# Editing a nanobody against a Tequintavirus putative endonuclease

The nanobody covered a patch of helix, strand and loop on a putative endonuclease from Tequintavirus, where tyrosines and a leucine lay among charged side chains. All structures and binding changes here were computed, with nothing measured in the lab.

Target (possibly one domain of the protein): MGKYKEMDYDLFNHYFYYDETSKTSLRWKVNKGRVRKDTVAGTYYSQGYYIVRLNKECYLVHRVVWLLLHGEIDSNLMIDHIDRNKLNNKGDNLRQVTQAENNKNRPSQYKKKVN

Starting nanobody: EVQLLESGGGLVQAGDSLRLSCAASGRTFSNYNMGWFRQAPGKEREFVAAINIIGSSTYYADSVKGRFTISRDNAKNTVYLQMNSLKPEDTAIYYCAASDISYRRIASGELGDTYWGQGTQVTVSS

Computed backbone of the complex, before any changes:
């Protein structure tokens, strides 16, 4: 089992799309409950990231963005912000870390799980 | 709906270069992965090249690697195919495609919800 929950590309590609005009870089592709198509996806999380809920799970918006732009994401590796601004999820500001870099960073055991 | 219009095709000699353009109508161009396909007479349509939404990743068929370059300009709603060192076997109708699935899946032959241009003819004489 990886550091993050496996993310099904088809599921996320059904609900979300990448859009640089969104402050989170993410928008809803379809209506879901009270959420309306084309509105900004993701809300501020107290640890300085945007998160979004889907099917009772919380996901880091930058990981959703990575998945949509690249078609896949390694559940064992972090996605990092190049400019160190955790709220800037534009695709050119994201990188998947190397295994060596990832091995130096351990997830918190005490925080709410966010994927 | 997205409408795509290819241009830049023509008749050239082996070894020449051509640059194809694909202009997209609508504000949604920057939300699509883009690709080029081609179809020679009597053959199935085959993948040529693909590029992701932001232009940061590309993929090429083995037959064109090192000779062709896909690029995009999202401000102009346009995708390009620079074709260098053209060979007679590159003769085909070239189609632009826009898809909401990843460029990697386009390259593997999955098409999803895909919009196609009408094509532009490239003919390479020996």
């Amino acid at each position: 089992m990886g550091k993050y929950k496996e993310m099904d590309y088809d599921l996320f590609n059904h609900y979300f799309y990448y859009d640089e005009t969104s402050k989170t870089s993410l928008r809803w592709k379809v209506n879901k409950g009270r959420v309306r198509k084309d509105t900004v996806a993701g809300t501020y999380y107290s640890q300085g990231y945007y998160i979004v809920r889907l099917n009772k799970e919380c996901y880091l918006v930058h990981r959703v963005v990575w998945l949509l732009l690249h078609g896949e994401i390694d559940s064992n590796l972090m996605i990092d912000h190049i400019d160190r601004n955790k709220l800037n999820n534009k695709g050119d500001n994201l990188r998947q870390v190397t295994q060596a870099e990832n091995n130096k960073n351990r997830p918190s055991q005490y925080k709410k799980k966010v994927n | 709906e997205v409408q795509l219009l290819e241009s830049g095709g023509g008749l050239v000699q082996a070894g020449d270069s051509l640059r194809l353009s694909c202009a997209a109508s609508g504000r949604t161009f920057s939300n699509y992965n883009m690709g080029w396909f081609r179809q020679a007479p009597g053959k199935e349509r085959e993948f040529v090249a693909a590029i992701n939404i932001i232009g940061s990743s590309t993929y090429y068929a083995d037959s064109v690697k090192g000779r062709f370059t896909i690029s995009r300009d999202n401000a102009k709603n346009t995708v390009y195919l620079q074709m260098n060192s053209l060979k007679p076997e590159d003769t085909a109708i070239y189609y632009c495609a826009a898809s909401d699935i990843s460029y990697r899946r386009i390259a593997s032959g999955e098409l999803g919800d895909t919009y196609w241009g009408q094509g532009t003819q490239v003919t390479v004489s020996s």

Numbering runs sequentially along each chain, without an antibody scheme. Every edit was made to the binder, on the running best.

## CDR contacts with the target's helices and strand

With I53L+R105Y, the binder was expected to bind far less tightly. In CDR2, I53 had packed on target L69, while R105 in CDR3 had lain against target Y9 and formed a salt bridge with D10. Tyrosine cannot supply that charge, but with no reliable pose for the variant, neither edit could be singled out.

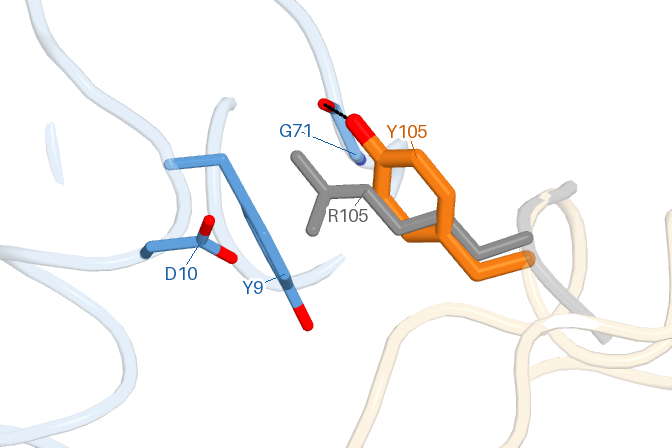
R105Y near target Y9, D10 and G71, with the old side chain gray, the new one orange and target residues blue. Throughout, dashed lines are the polar contacts of just the one model drawn; the text goes by what most predictions agree on, which may be fewer bonds.

As a result of N31D, much predicted affinity was lost. N31 in CDR1 had rested on target Y17 and hydrogen-bonded to the Y18 backbone. The variant could not be placed confidently, perhaps because aspartate's side chain donates no hydrogen bond and brings negative charge near target D19.

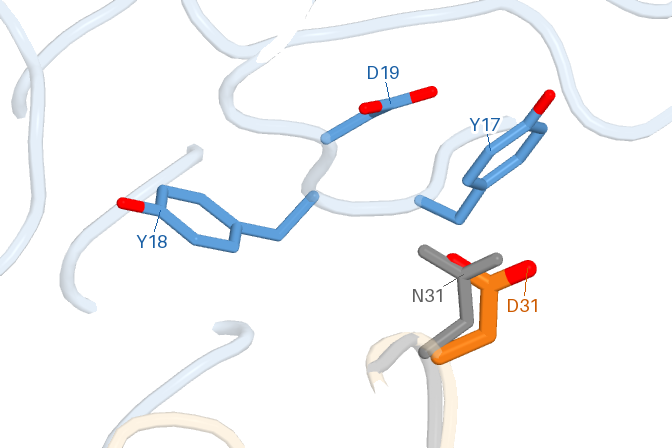
N31D laid onto the earlier design's pose, with target Y17, Y18 and D19.

Looking at Y103F, the computed binding verdict was strongly unfavorable. Y103 in CDR3 had packed against target H70, and removing just its hydroxyl left no dependable pose. That packing contact alone did not explain so large an effect.

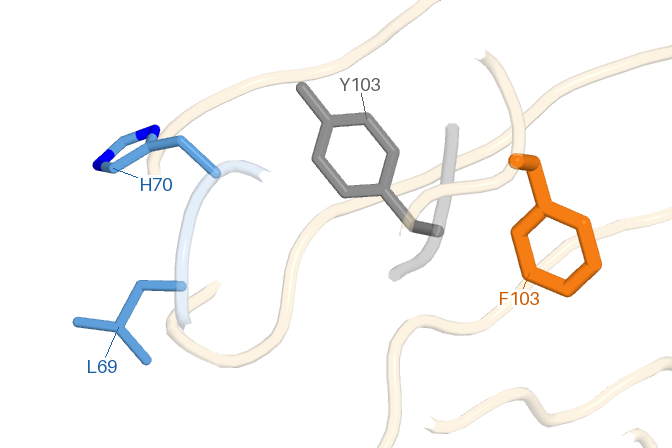
Y103F beside target L69 and H70.

Next to the running best, the S57R+I101T variant was predicted to bind far worse. S57 in CDR2 had only grazed target H70, as I101 in CDR3 had grazed Y9 and N13. The variant's placement was uncertain, and such light contacts offered little explanation.

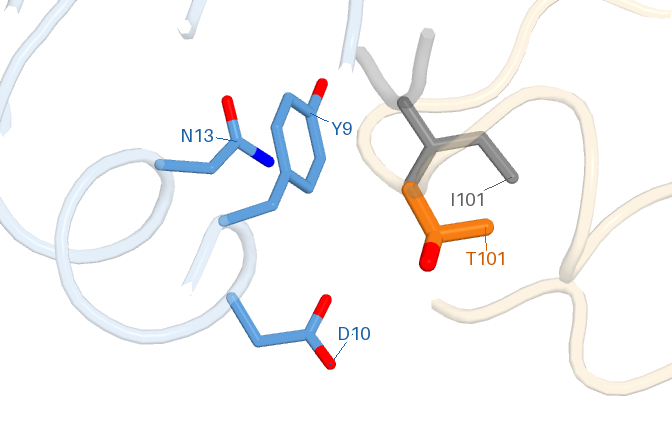
I101T near target Y9, D10 and N13.

## The charged edges of the site

The next step, N31R, improved predicted affinity and became the running best. Arginine kept the packing on target Y17 but gave up the hydrogen bond to Y18, so that bond was apparently dispensable. Together with the aspartate result, this suggested a preference for positive over negative charge near target D19, although no salt bridge appeared.

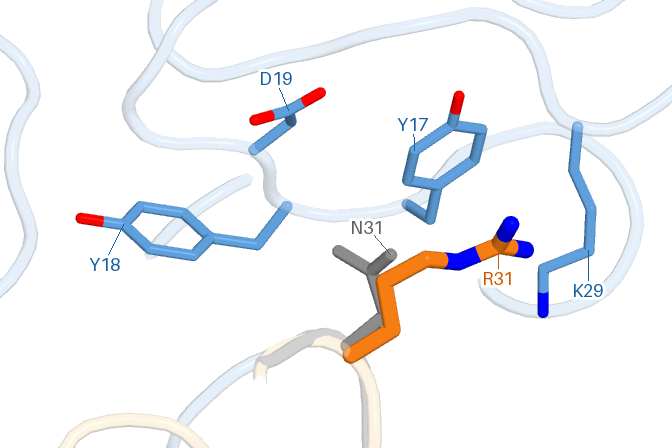
N31R with target Y17, Y18, D19 and K29.

With I53P+R104K, the binder was expected to bind more tightly, and both edits were carried forward. P53 still packed on target L69, and its ring may have stiffened CDR2. In CDR3, R104 had packed and formed a salt bridge with target E72, and had hydrogen-bonded to the H70 backbone; lysine kept only the salt bridge. Binder R27 also gained a salt bridge to target D38. The credit could not be divided between the edits.

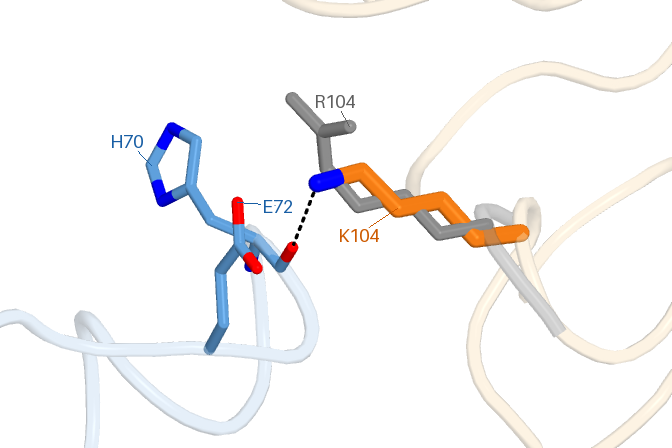
R104K beside target H70 and E72.

As a result of R27D+D100R, predicted affinity fell sharply. R27 in CDR1 had paired with target D38, while D100 in CDR3 had paired with target K29 and hydrogen-bonded through its backbone to N13. No trustworthy pose emerged, plausibly because either reversal would bring like charges together.

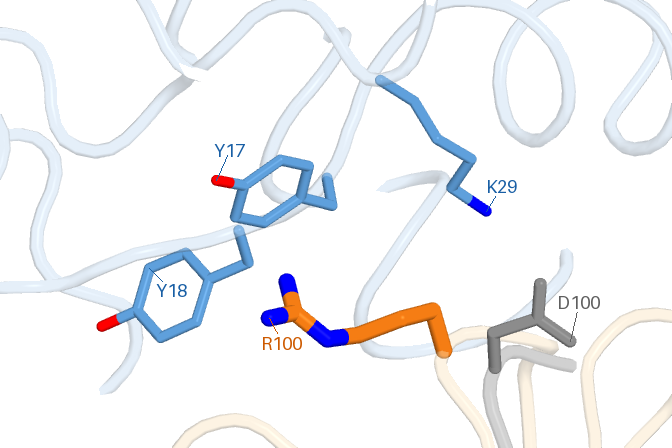
D100R near target Y17, Y18 and K29.

## CDR2 around target L69, with CDR3 alongside

Looking at P53D, the modelled verdict was heavily unfavorable, and the variant found no convincing position on the target. Isoleucine and proline had both offered a nonpolar surface to target L69. Aspartate probably suited it poorly, since shielding a charge from water is costly.

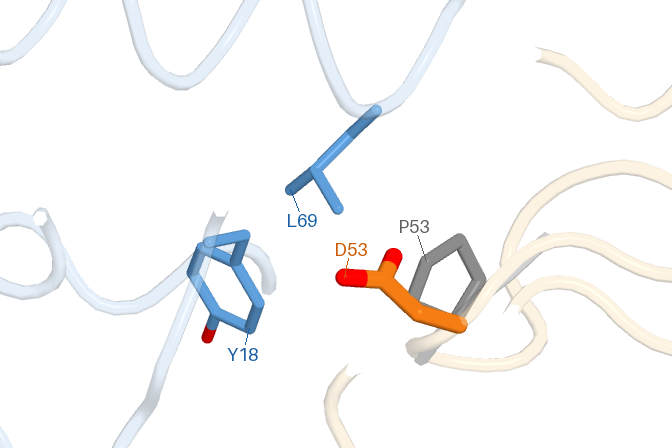
P53D laid onto the earlier design's pose, with target Y18 and L69.

Next to the running best, the N52L+K104L variant was predicted to bind much worse. N52 in CDR2 had hydrogen-bonded to the target's L69 backbone, and K104 had paired with E72. Leucine's side chain can do neither, though the unresolved pose left open which loss mattered more.

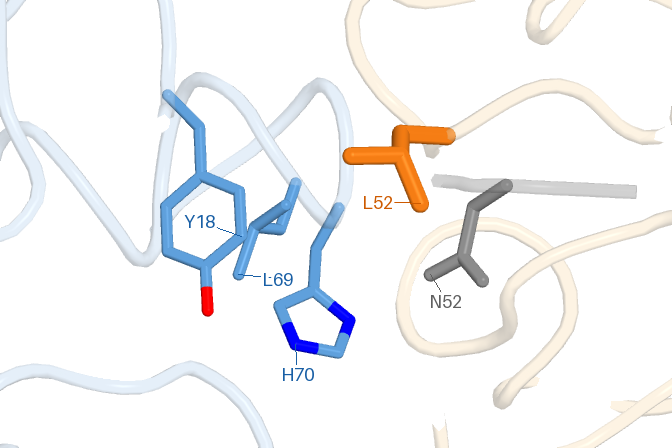
N52L near target Y18, L69 and H70.

The I54L+R105L step greatly weakened predicted affinity and gave no reliable complex. I54 in CDR2 had nestled against target Y18, L69 and G91, where leucine's different branching might fit poorly. R105 had again lost the charge that paired with target D10. That loss was suspect, but was never tested alone.

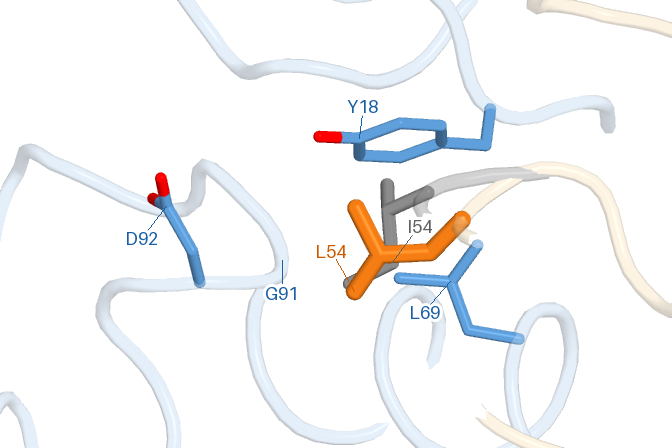
I54L among target Y18, L69, G91 and D92.

## CDR3 beside target Y9

With S57G+I101Q, the binder was expected to bind more tightly, making this the running best. G57 lost serine's faint contact with target H70, while Q101 brushed D10 as well as Y9 and N13. Binder R31 now sat near the like-charged target K29. These shifts did not explain the gain, and neither edit could claim it alone.

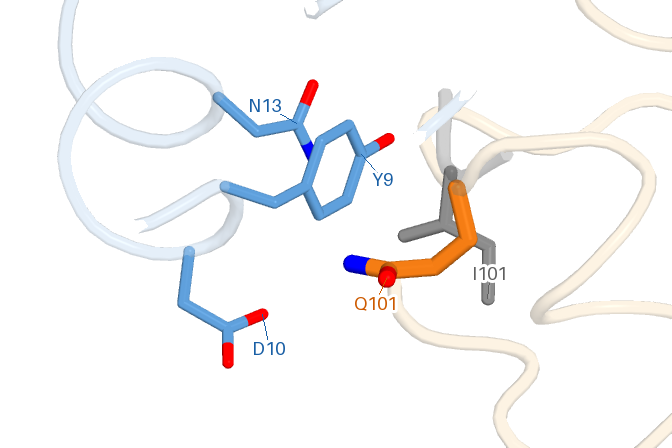
I101Q with target Y9, D10 and N13.

As a result of S102N, predicted affinity was neither gained nor lost to any clear degree, so serine stayed. Asparagine kept this CDR3 position's backbone hydrogen bond and packing with target Y9, and added packing on G71 and hydrogen bonds to the L68 and L69 backbones. Binder Q101 gained a hydrogen bond to Y9, and R31 was no longer close to K29. However, Y103 lost its packing on target H70, which may have offset the gains.

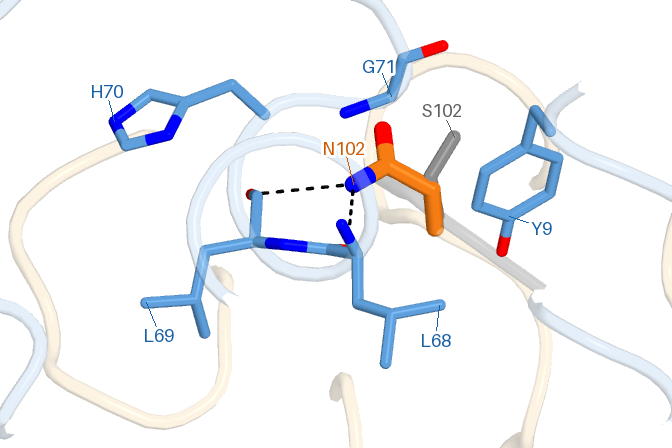
S102N among target Y9, L68, L69, H70 and G71.

## The target's Y18 patch and the far end of CDR3

Looking at I54Q, the predicted binding verdict was strongly unfavorable. Glutamine still touched target Y18, L69 and G91, and also reached D92. A polar amide probably made a poor substitute for isoleucine on this largely nonpolar patch, despite the wider contact.

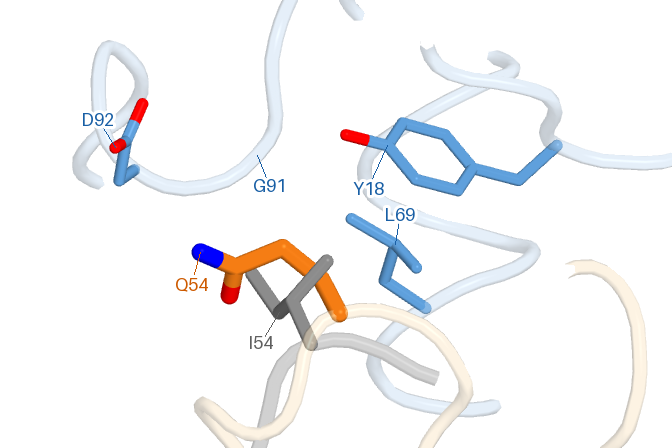
I54Q with target Y18, L69, G91 and D92.

Next to the running best, the S108R variant was predicted to bind about equally well and was not kept. Neither side chain made lasting contact with the target, so the added CDR3 charge apparently had no partner.

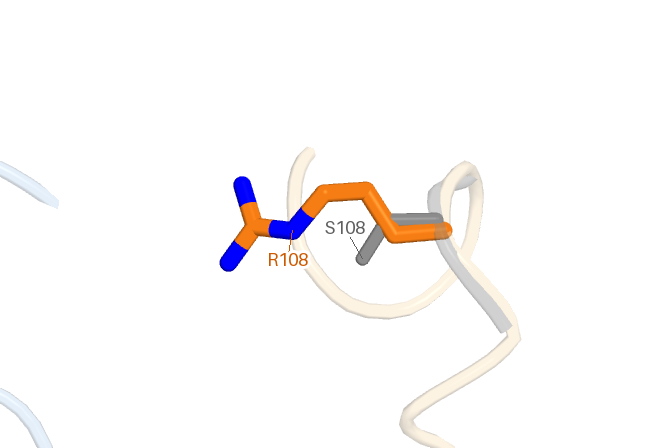
S108R, with no target residue close enough to be drawn.

## CDR3 between target H70 and K29

The R27K+Y103G step weakened predicted affinity. Binder R27 no longer held a steady target contact by then, and lysine made none either. Glycine removed Y103's packing on target H70, and binder K104 lost the hydrogen bond it had acquired to the H70 backbone. That pointed toward Y103G without isolating it, and left unexplained why phenylalanine had caused a larger drop in an earlier background.

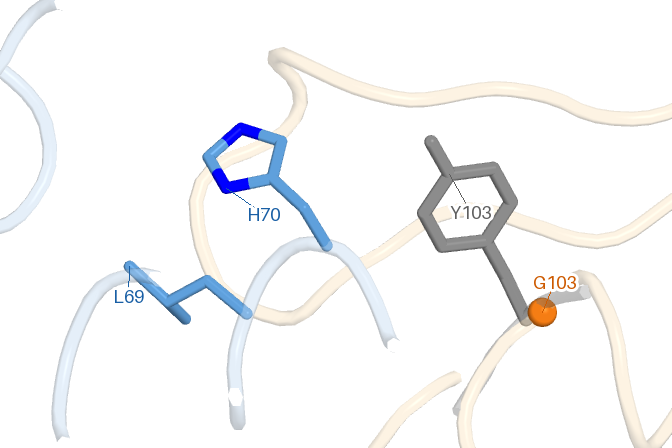
Y103G beside target L69 and H70.

With Q101G, the binder was expected to bind far less tightly. Glycine still skimmed target Y9 and N13 but no longer D10, and binder K104 again lost its hydrogen bond to H70. Glycine's flexibility may have loosened CDR3, which would let a lightly contacting position matter this much.

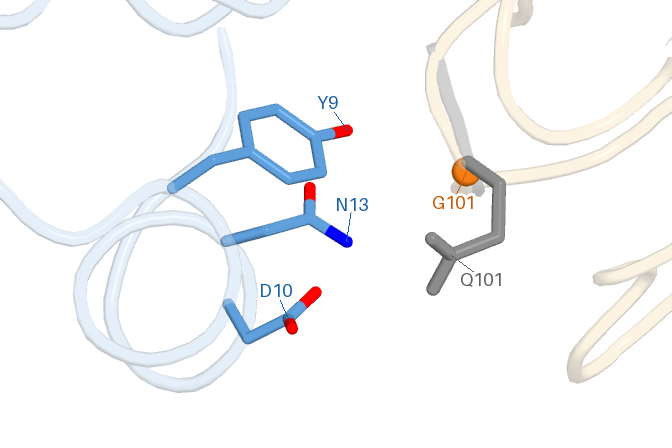
Q101G near target Y9, D10 and N13.

As a result of D100G, a large amount of predicted affinity was lost. The backbone hydrogen bond to target N13 survived, but the salt bridge to K29 vanished. This single edit suggested that the acidic side chain mattered, though added flexibility could also have contributed.

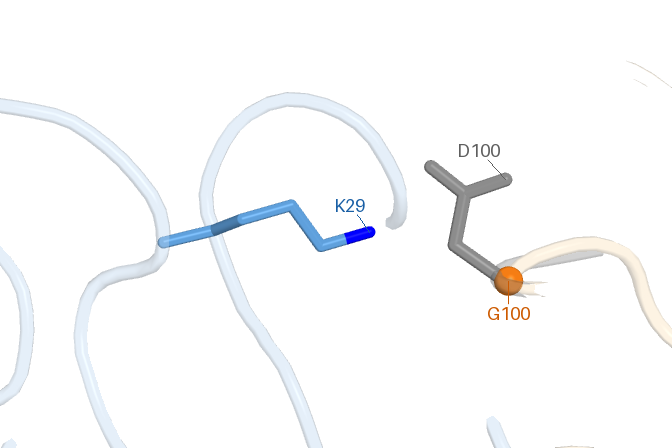
D100G beside target K29.

## What this target wants from a binder

The overall best carried N31R+I53P+S57G+I101Q+R104K. It had a confidently modelled interface and was predicted to bind far better than the start.

Final nanobody: EVQLLESGGGLVQAGDSLRLSCAASGRTFSRYNMGWFRQAPGKEREFVAAINPIGSGTYYADSVKGRFTISRDNAKNTVYLQMNSLKPEDTAIYYCAASDQSYKRIASGELGDTYWGQGTQVTVSS

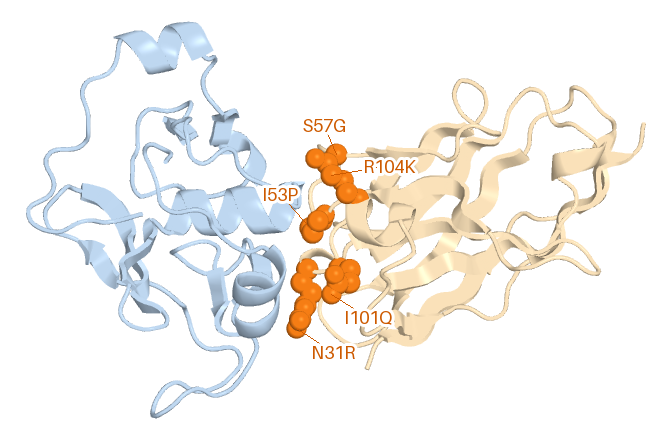
The whole final complex, with the target pale blue, the binder pale orange and side chains that differ from the start as orange spheres.

In CDR1, the predictions favored arginine at binder position 31, packed on target Y17. In CDR2, they favored nonpolar P53 and I54 against the target's L69 and Y18 patch, with N52 retained to bond to the L69 backbone.

In CDR3, they favored acidic D100 facing target K29, tyrosine at 103 against H70, and basic K104 and R105 facing E72 and D10. Support for N52, K104 and R105 came only from contacts and paired edits, as did that for G57 and for Q101 over isoleucine. Position 102 accepted serine or asparagine beside target Y9, and 108 tolerated arginine.

The predictions argued against aspartate at binder positions 31 or 53, glutamine at 54, phenylalanine at 103, and glycine at 100 or 101. Extra contacts alone did not ensure better predicted binding.